# Substitutions in a minibinder against a DUF5615 protein

An arginine stood out from one strand of the target, a DUF5615 domain-containing protein from the Patescibacteria group, and faced a row of aspartates on a 73-residue minibinder. All structures here, and all verdicts on whether a substitution strengthened, weakened or preserved binding, were computed rather than measured.

Target sequence: MKKSNSSRNPKNPASLLSDECVPEIVNKFLENNNITVYRPAGLELTSQPDEIVFEKANQLKLPIITLDIRFVGQIYREKSYINGLILLRYKGKVTNNLLLSIKKFLEETALDQIQNCIVVIDEVKYRISKKNF

Starting binder: DLSKYNLETQSGVIAEMFLLTNKVYPKLDVNNPKDRAVYDQLDDFMDQLDDTNDLEKMKRIFKETVEYIESVQ

Modelled complex:
Amino acid sequence: MKKSNSSRNPKNPASLLSDECVPEIVNKFLENNNITVYRPAGLELTSQPDEIVFEKANQLKLPIITLDIRFVGQIYREKSYINGLILLRYKGKVTNNLLLSIKKFLEETALDQIQNCIVVIDEVKYRISKKNF
Amino acid sequence: DLSKYNLETQSGVIAEMFLLTNKVYPKLDVNNPKDRAVYDQLDDFMDQLDDTNDLEKMKRIFKETVEYIESVQ
């Protein structure tokens, strides 16, 4: 069947925390690509400050996916450890090009290997920046 | 003038660069050749920023990015 993407022994399936601003079509796309998506309501994070969201993600050892650039500012201002931040950058509706860039990122990157990285995904490509303090 | 930006630290410059470019990137139609040229230039500035830890060089890259954005808008 099967994809050559079998480099991992998934006793711990890839997981992330999806911020409340992330459209459900993206969450469903991630799930269809074998990512476990933690939604804020399921973690009692609805409408919580970014600091609480970071704290919960760190407790659960999860990367965060969001559209909110303010997460980036807070990470650098507070020099926070992160299990990874995935920033979606697009205007208007989620397009097939955005989903293809997300899929390419998932195919090329292990979610457990982006500690202290900021990943930006747009309709053209993804970029990974390692934060340095 | 750059006085409104927090450029006193490496972390400050990087944060300001993400904030600055995020105001432009979403407005670009990457299928339009003129907008794609802007996208590619901003991407190059981000690469230059990622390649250095020298604060003065980082400030220059940020300044060049501001001036570039002003020149194309």

That arginine, target R127, formed salt bridges with D43, D47 and D50 on the binder's second helix, while Y39 of the same helix lay against the target loop from D122 to K125. The binder's first helix covered the target's I69, V72 and Y76 and reached along to its R89. Each round was built on, and compared with, the best design so far, called the reference.

## Round 1: D47->I/N53->L

D47->I/N53->L ranked far lower than the starting design. Binder D47 had paired with target R127, while N53, in a loop, only grazed target N132. The variant could not be placed reliably, so its contacts were unknown, but replacing a carboxylate with a hydrocarbon beside an arginine was a plausible cost.

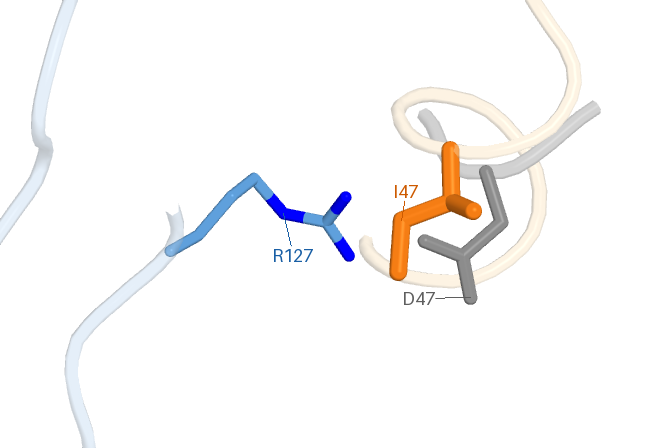
D47->I beside target R127, with the variant laid onto the earlier pose, the old side chain in gray, the new in orange and the target in blue. The close-ups each come from a single predicted structure, whose polar contacts are dashed; a bond that most other predictions lack is treated as absent in the text.

## Round 2: I14->Y/Y25->F

I14->Y/Y25->F was predicted to be harmless, but brought no gain and was not kept. On the first helix, Y14 rested on target Y76 as isoleucine had, and F25 retained the contact with target R89. Position 14 apparently had room for a ring, and the Y25 hydroxyl seemed dispensable in this background.

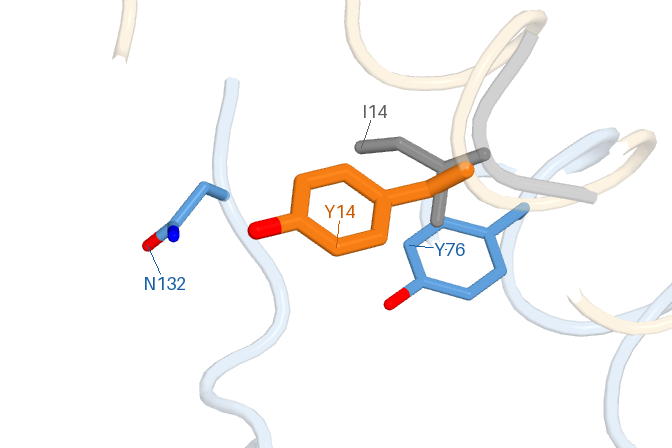
I14->Y with target Y76 and N132.

## Round 3: Y25->W/P26->D

Predicted affinity was much lower with Y25->W/P26->D. The larger ring at position 25 left target R89 for V120, D122 and R127. Binder P26 had only brushed target R89, Y90 and K91, whereas D26 formed a salt bridge with R89. The new ion pair evidently did not make up for the rearrangement.

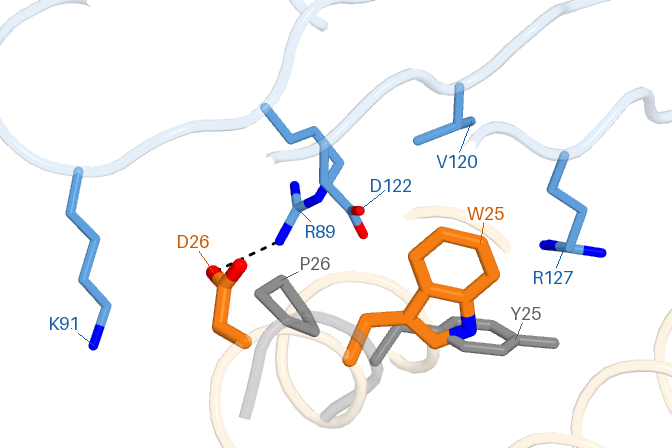
Y25->W/P26->D among target R89, K91, V120, D122 and R127, with the old binder laid onto the new pose.

## Round 4: V30->F/Y39->R

The V30->F/Y39->R variant was predicted to bind far more weakly. Binder loop position 30 still touched target V124, but R39 lost the tyrosine's hydrogen bond and packing with target D122 and brought a positive charge close to target K125. Binder D43 also lost its salt bridge to target R127. These changes pointed to position 39 as the likelier cause.

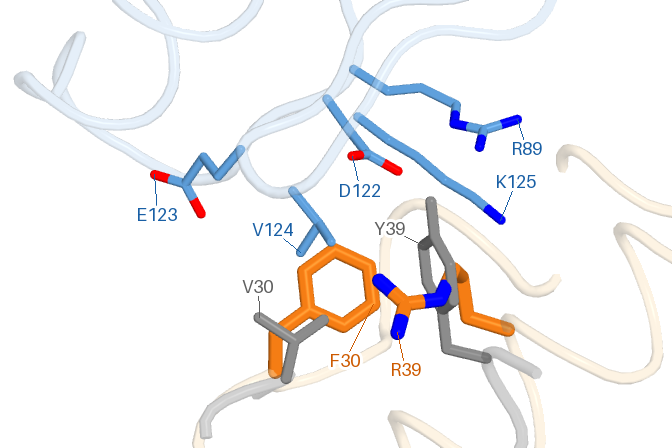
V30->F/Y39->R with target R89 and the loop from D122 to K125.

## Round 5: P26->D/N53->Q

P26->D/N53->Q was predicted to be very harmful. Both original residues had made only glancing contact with the target, and the variant had no dependable pose, so the contacts did not explain the loss.

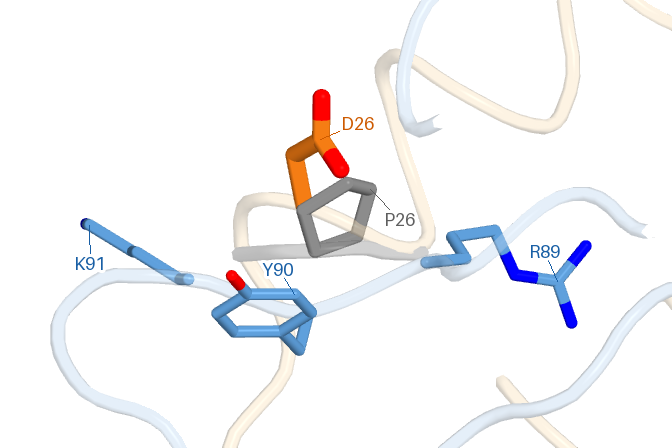
P26->D laid onto the earlier pose, near target R89, Y90 and K91.

## Round 6: I14->L/N22->D

With I14->L/N22->D, the design ranked far lower. Binder I14 had leaned on target Y76, and N22 on target I69; where their replacements sat was uncertain. A charge beside the nonpolar I69 may have been costly to desolvate, although the leucine could not be ruled out.

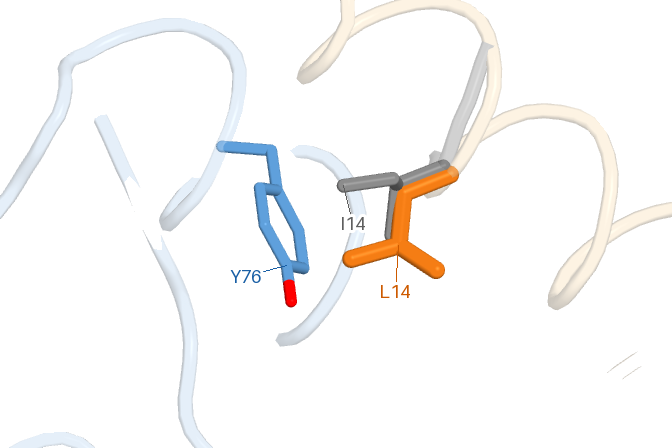
I14->L laid onto the earlier pose, beside target Y76.

## Round 7: E16->D/P26->Q

E16->D/P26->Q was predicted to bind more tightly and became the reference. Position 16 had no persistent target contact before or after, and Q26 skimmed target R89, Y90 and K91 much as proline had. Elsewhere, binder R36 gained packing against target V124. Removing a proline may have eased the end of the first helix, but neither substitution was tested alone.

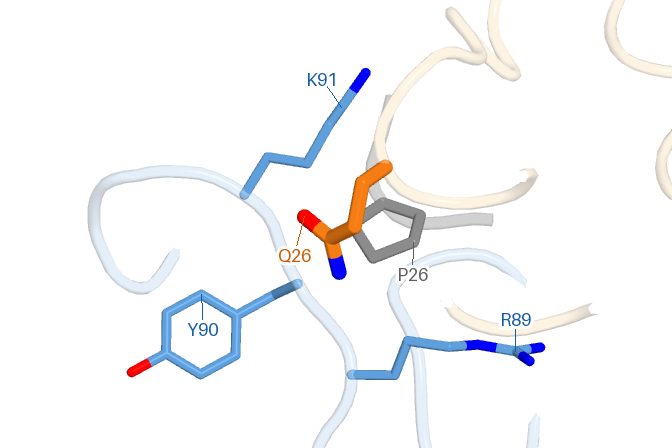
P26->Q near target R89, Y90 and K91.

## Round 8: Q26->T/Y39->K

Q26->T/Y39->K ranked far below the new reference. The binder adopted a different pose, in which neither new residue held a lasting contact. Y39 had hydrogen-bonded to target D122 and lain across D122, V124 and K125, a role that a flexible, charged lysine probably could not fill.

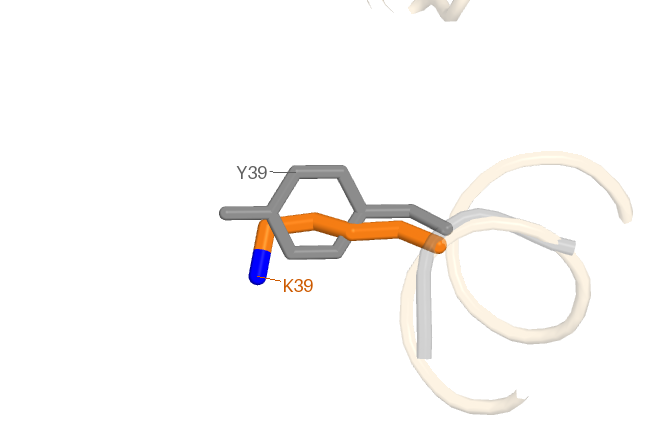
Y39->K with the old binder laid onto the new pose and no target residue near enough to draw.

## Round 9: N22->H/L28->N

Predicted affinity fell sharply with N22->H/L28->N. H22 kept the contact with target I69 and added a hydrogen bond to target R89, while position 28 kept its backbone hydrogen bond to target K91. Farther away, binder Y39 lost its hold on target D122 and V124. Replacing the loop leucine may have shifted the second helix, though the pair left the cause open.

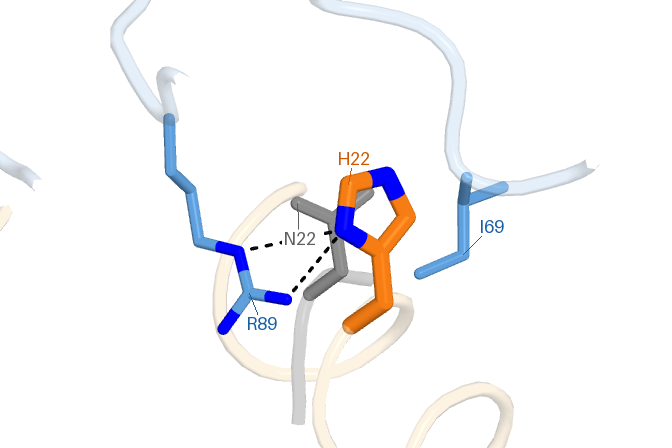
N22->H with target I69 and R89.

## Round 10: D43->N/D50->S

D43->N/D50->S was predicted to weaken binding greatly. Binder D43 had formed salt bridges with target K125 and R127, and D50 had paired with R127 and hydrogen-bonded to target S129. No reliable pose emerged, but removing both charges presumably left this basic surface poorly complemented.

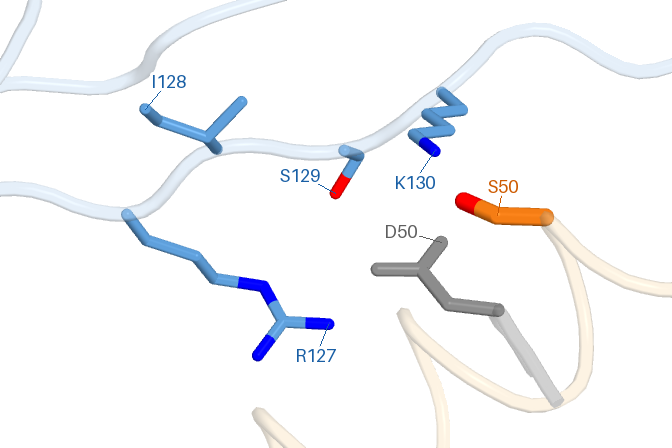
D50->S beside target R127, I128, S129 and K130.

## Round 11: F18->M/D47->E

F18->M/D47->E ranked lower. Binder F18 had spanned target V72, Y76, I118 and V120, whereas methionine reached only V72. E47 kept the negative charge yet lost the salt bridge, barely reaching target R127. Both substitutions preserved the general chemistry, which suggested that shape or length mattered too.

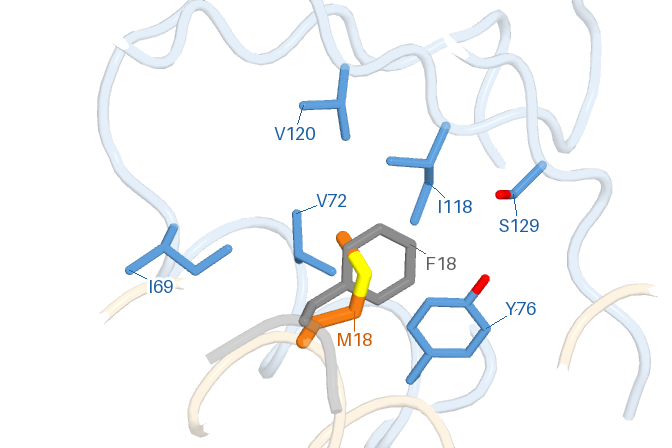
F18->M among target I69, V72, Y76, I118 and V120.

## Round 12: F18->T/D47->S

Much weaker binding was predicted for F18->T/D47->S. The small T18 touched target I69 and V72 but gave up Y76, I118 and V120, and binder S11 also came away from Y76. S47 could not replace the salt bridge to target R127. Both helices thus lost contacts, and their shares of the damage could not be separated.

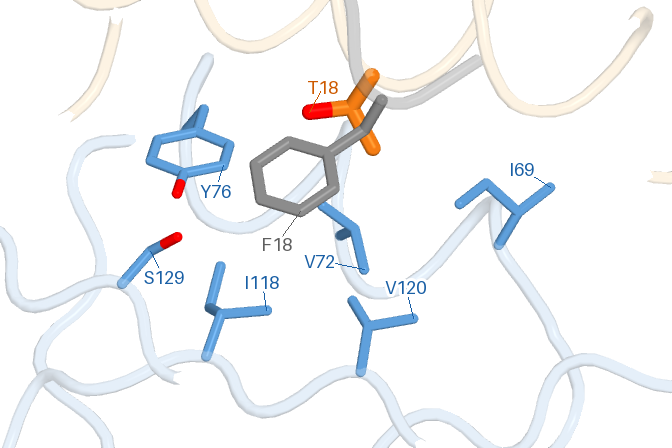
F18->T among target I69, V72, Y76, I118 and V120.

## Round 13: Y25->D/Y39->H

Y25->D/Y39->H was predicted to be strongly harmful. In the reference, Y25 lay against target R89 and D122 and hydrogen-bonded to target E123. D25 kept only the R89 contact and placed its negative charge near D122. Since H39 preserved the tyrosine's contacts, and binder N22 even gained a hydrogen bond to R89, the lost ring and added repulsion at position 25 seemed the better explanation.

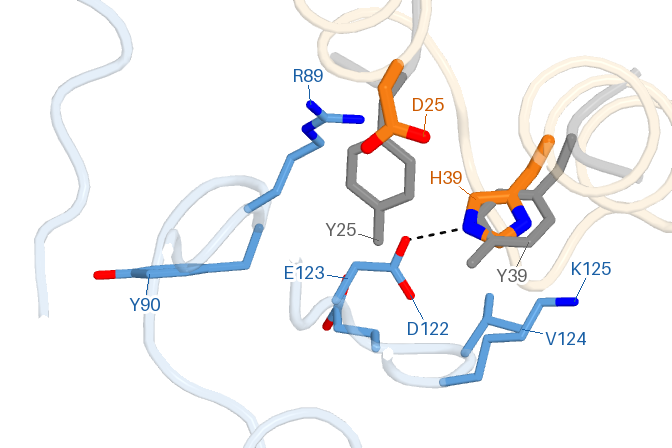
Y25->D/Y39->H with target R89, Y90 and the loop from D122 to K125.

## Round 14: V30->T/D43->V

V30->T/D43->V left predicted affinity about unchanged, and the reference was retained. T30 met target V124 just as the similarly shaped valine had. V43 gave up the salt bridges to target K125 and R127 but packed against K125. The charge at position 43 thus looked dispensable here, perhaps because binder D47 and D50 remained to balance R127.

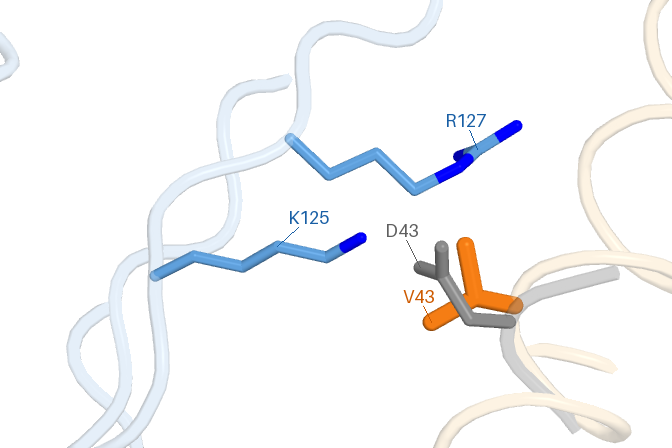
D43->V beside target K125 and R127.

## Round 15: Q26->D/N31->D

Q26->D/N31->D ranked far lower. Binder Q26 had only lightly touched the target, N31 had no regular partner there, and the variant gave no trustworthy pose. The contacts offered no explanation, although aspartate at position 26 had again accompanied a large loss.

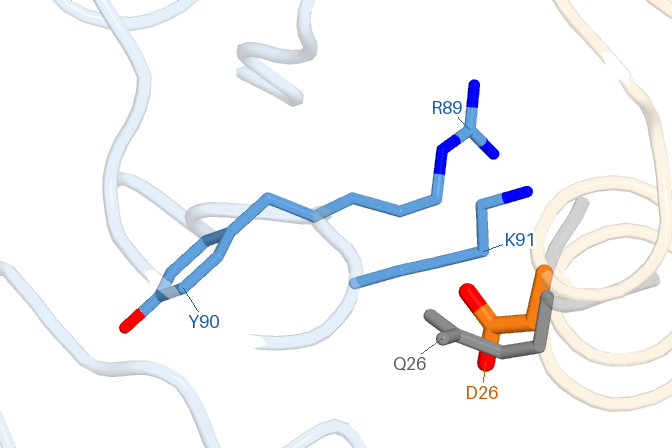
Q26->D laid onto the earlier pose, near target R89, Y90 and K91.

## Round 16: N22->G/D43->W

The N22->G/D43->W design was predicted to bind much more weakly. G22 nearly lost touch with target I69, while W43 traded salt bridges for packing along target K125, Y126 and R127. Glycine may have destabilized the first helix, or tryptophan may have been too bulky where valine had been tolerated.

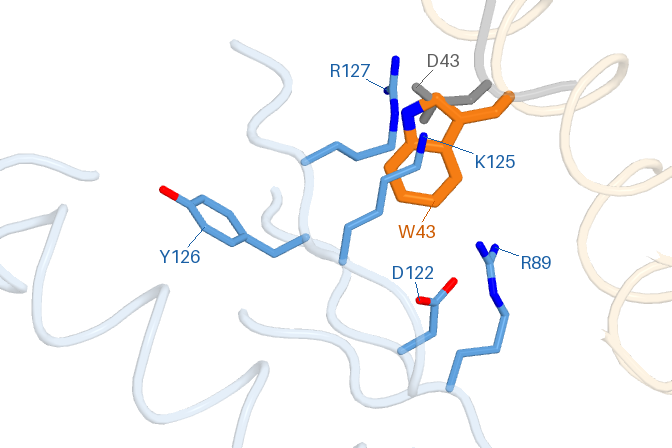
D43->W with target R89, D122, K125, Y126 and R127.

## Round 17: N22->K/Q26->D

For N22->K/Q26->D, predicted affinity was far lower. K22 still lay on target I69, D26 just reached target R89 and K91, and binder Y39 slipped off target K125. These modest changes hardly explained so large a drop, but the result matched those of the earlier D26 variants.

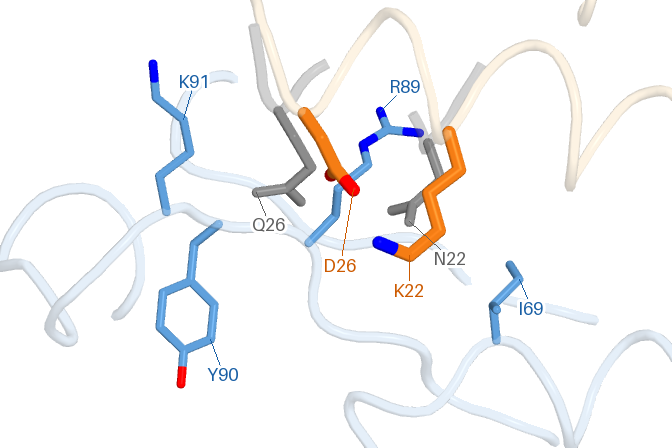
N22->K/Q26->D with target I69, R89, Y90 and K91.

## Round 18: T21->Q/N22->H

T21->Q/N22->H was predicted to be helpful and became the reference. Q21 only grazed target R89, as threonine had, but the H22 ring extended the packing from target I69 to L87 and R89. Binder Y25 also gained contact with target Y90.

Binder Y39 lost target K125 but kept D122 and V124, which it had lost when histidine came with L28->N in round 9. The broader packing plausibly helped, but the effect of H22 depended on its companion, and Q21 may have contributed.

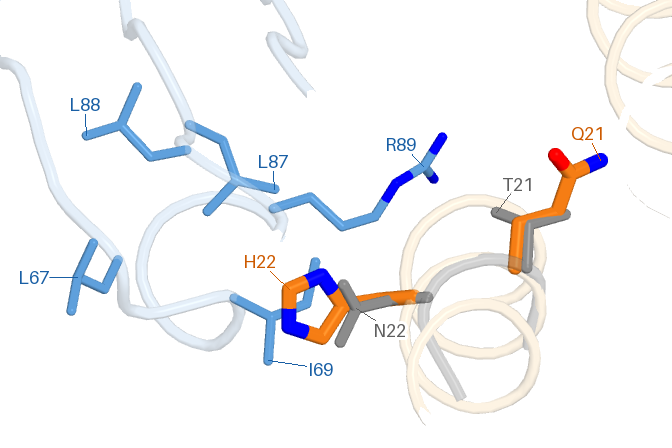
T21->Q/N22->H with target L67, I69, L87, L88 and R89.

## The final design and what the target favored

The best design came from round 18 and carried E16->D/T21->Q/N22->H/P26->Q. It ranked higher than the start, and its interface was predicted with confidence.

Final binder: DLSKYNLETQSGVIADMFLLQHKVYQKLDVNNPKDRAVYDQLDDFMDQLDDTNDLEKMKRIFKETVEYIESVQ

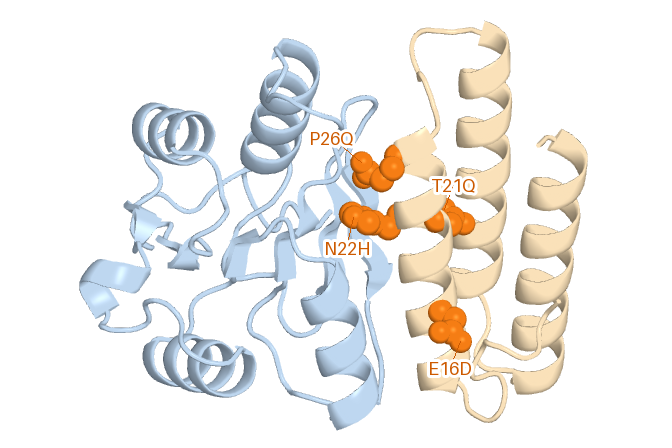
The final complex, with the target in pale blue, the binder in pale orange and side chains that differ from the start as orange spheres.

Because substitutions came in pairs, the preferences at single positions remained inferences. On the binder's first helix, the predictions favored broad rings: F18 across target V72, Y76, I118 and V120, tyrosine or phenylalanine at 25 against target R89, and H22, accompanied by Q21, over target I69, L87 and R89. Binder S11, A15 and isoleucine or tyrosine at 14 covered target Y76, with L19 on target I69.

On the second helix, they favored Y39, whose ring and hydroxyl suited target V124 and D122, and aspartates at 47 and 50 facing target R127. Position 43 accepted aspartate or valine. Between the helices, the better designs retained L28, and valine or threonine served at 30.

The predictions argued against designs with a smaller side chain at 18, a positive charge at 39, aspartate or tryptophan at 25, glycine or a charged residue at 22, or replacements for D47 and D50. Every design with aspartate at 26 also ranked far lower, even though the nearby target R89 and K91 made an acid look like a natural fit.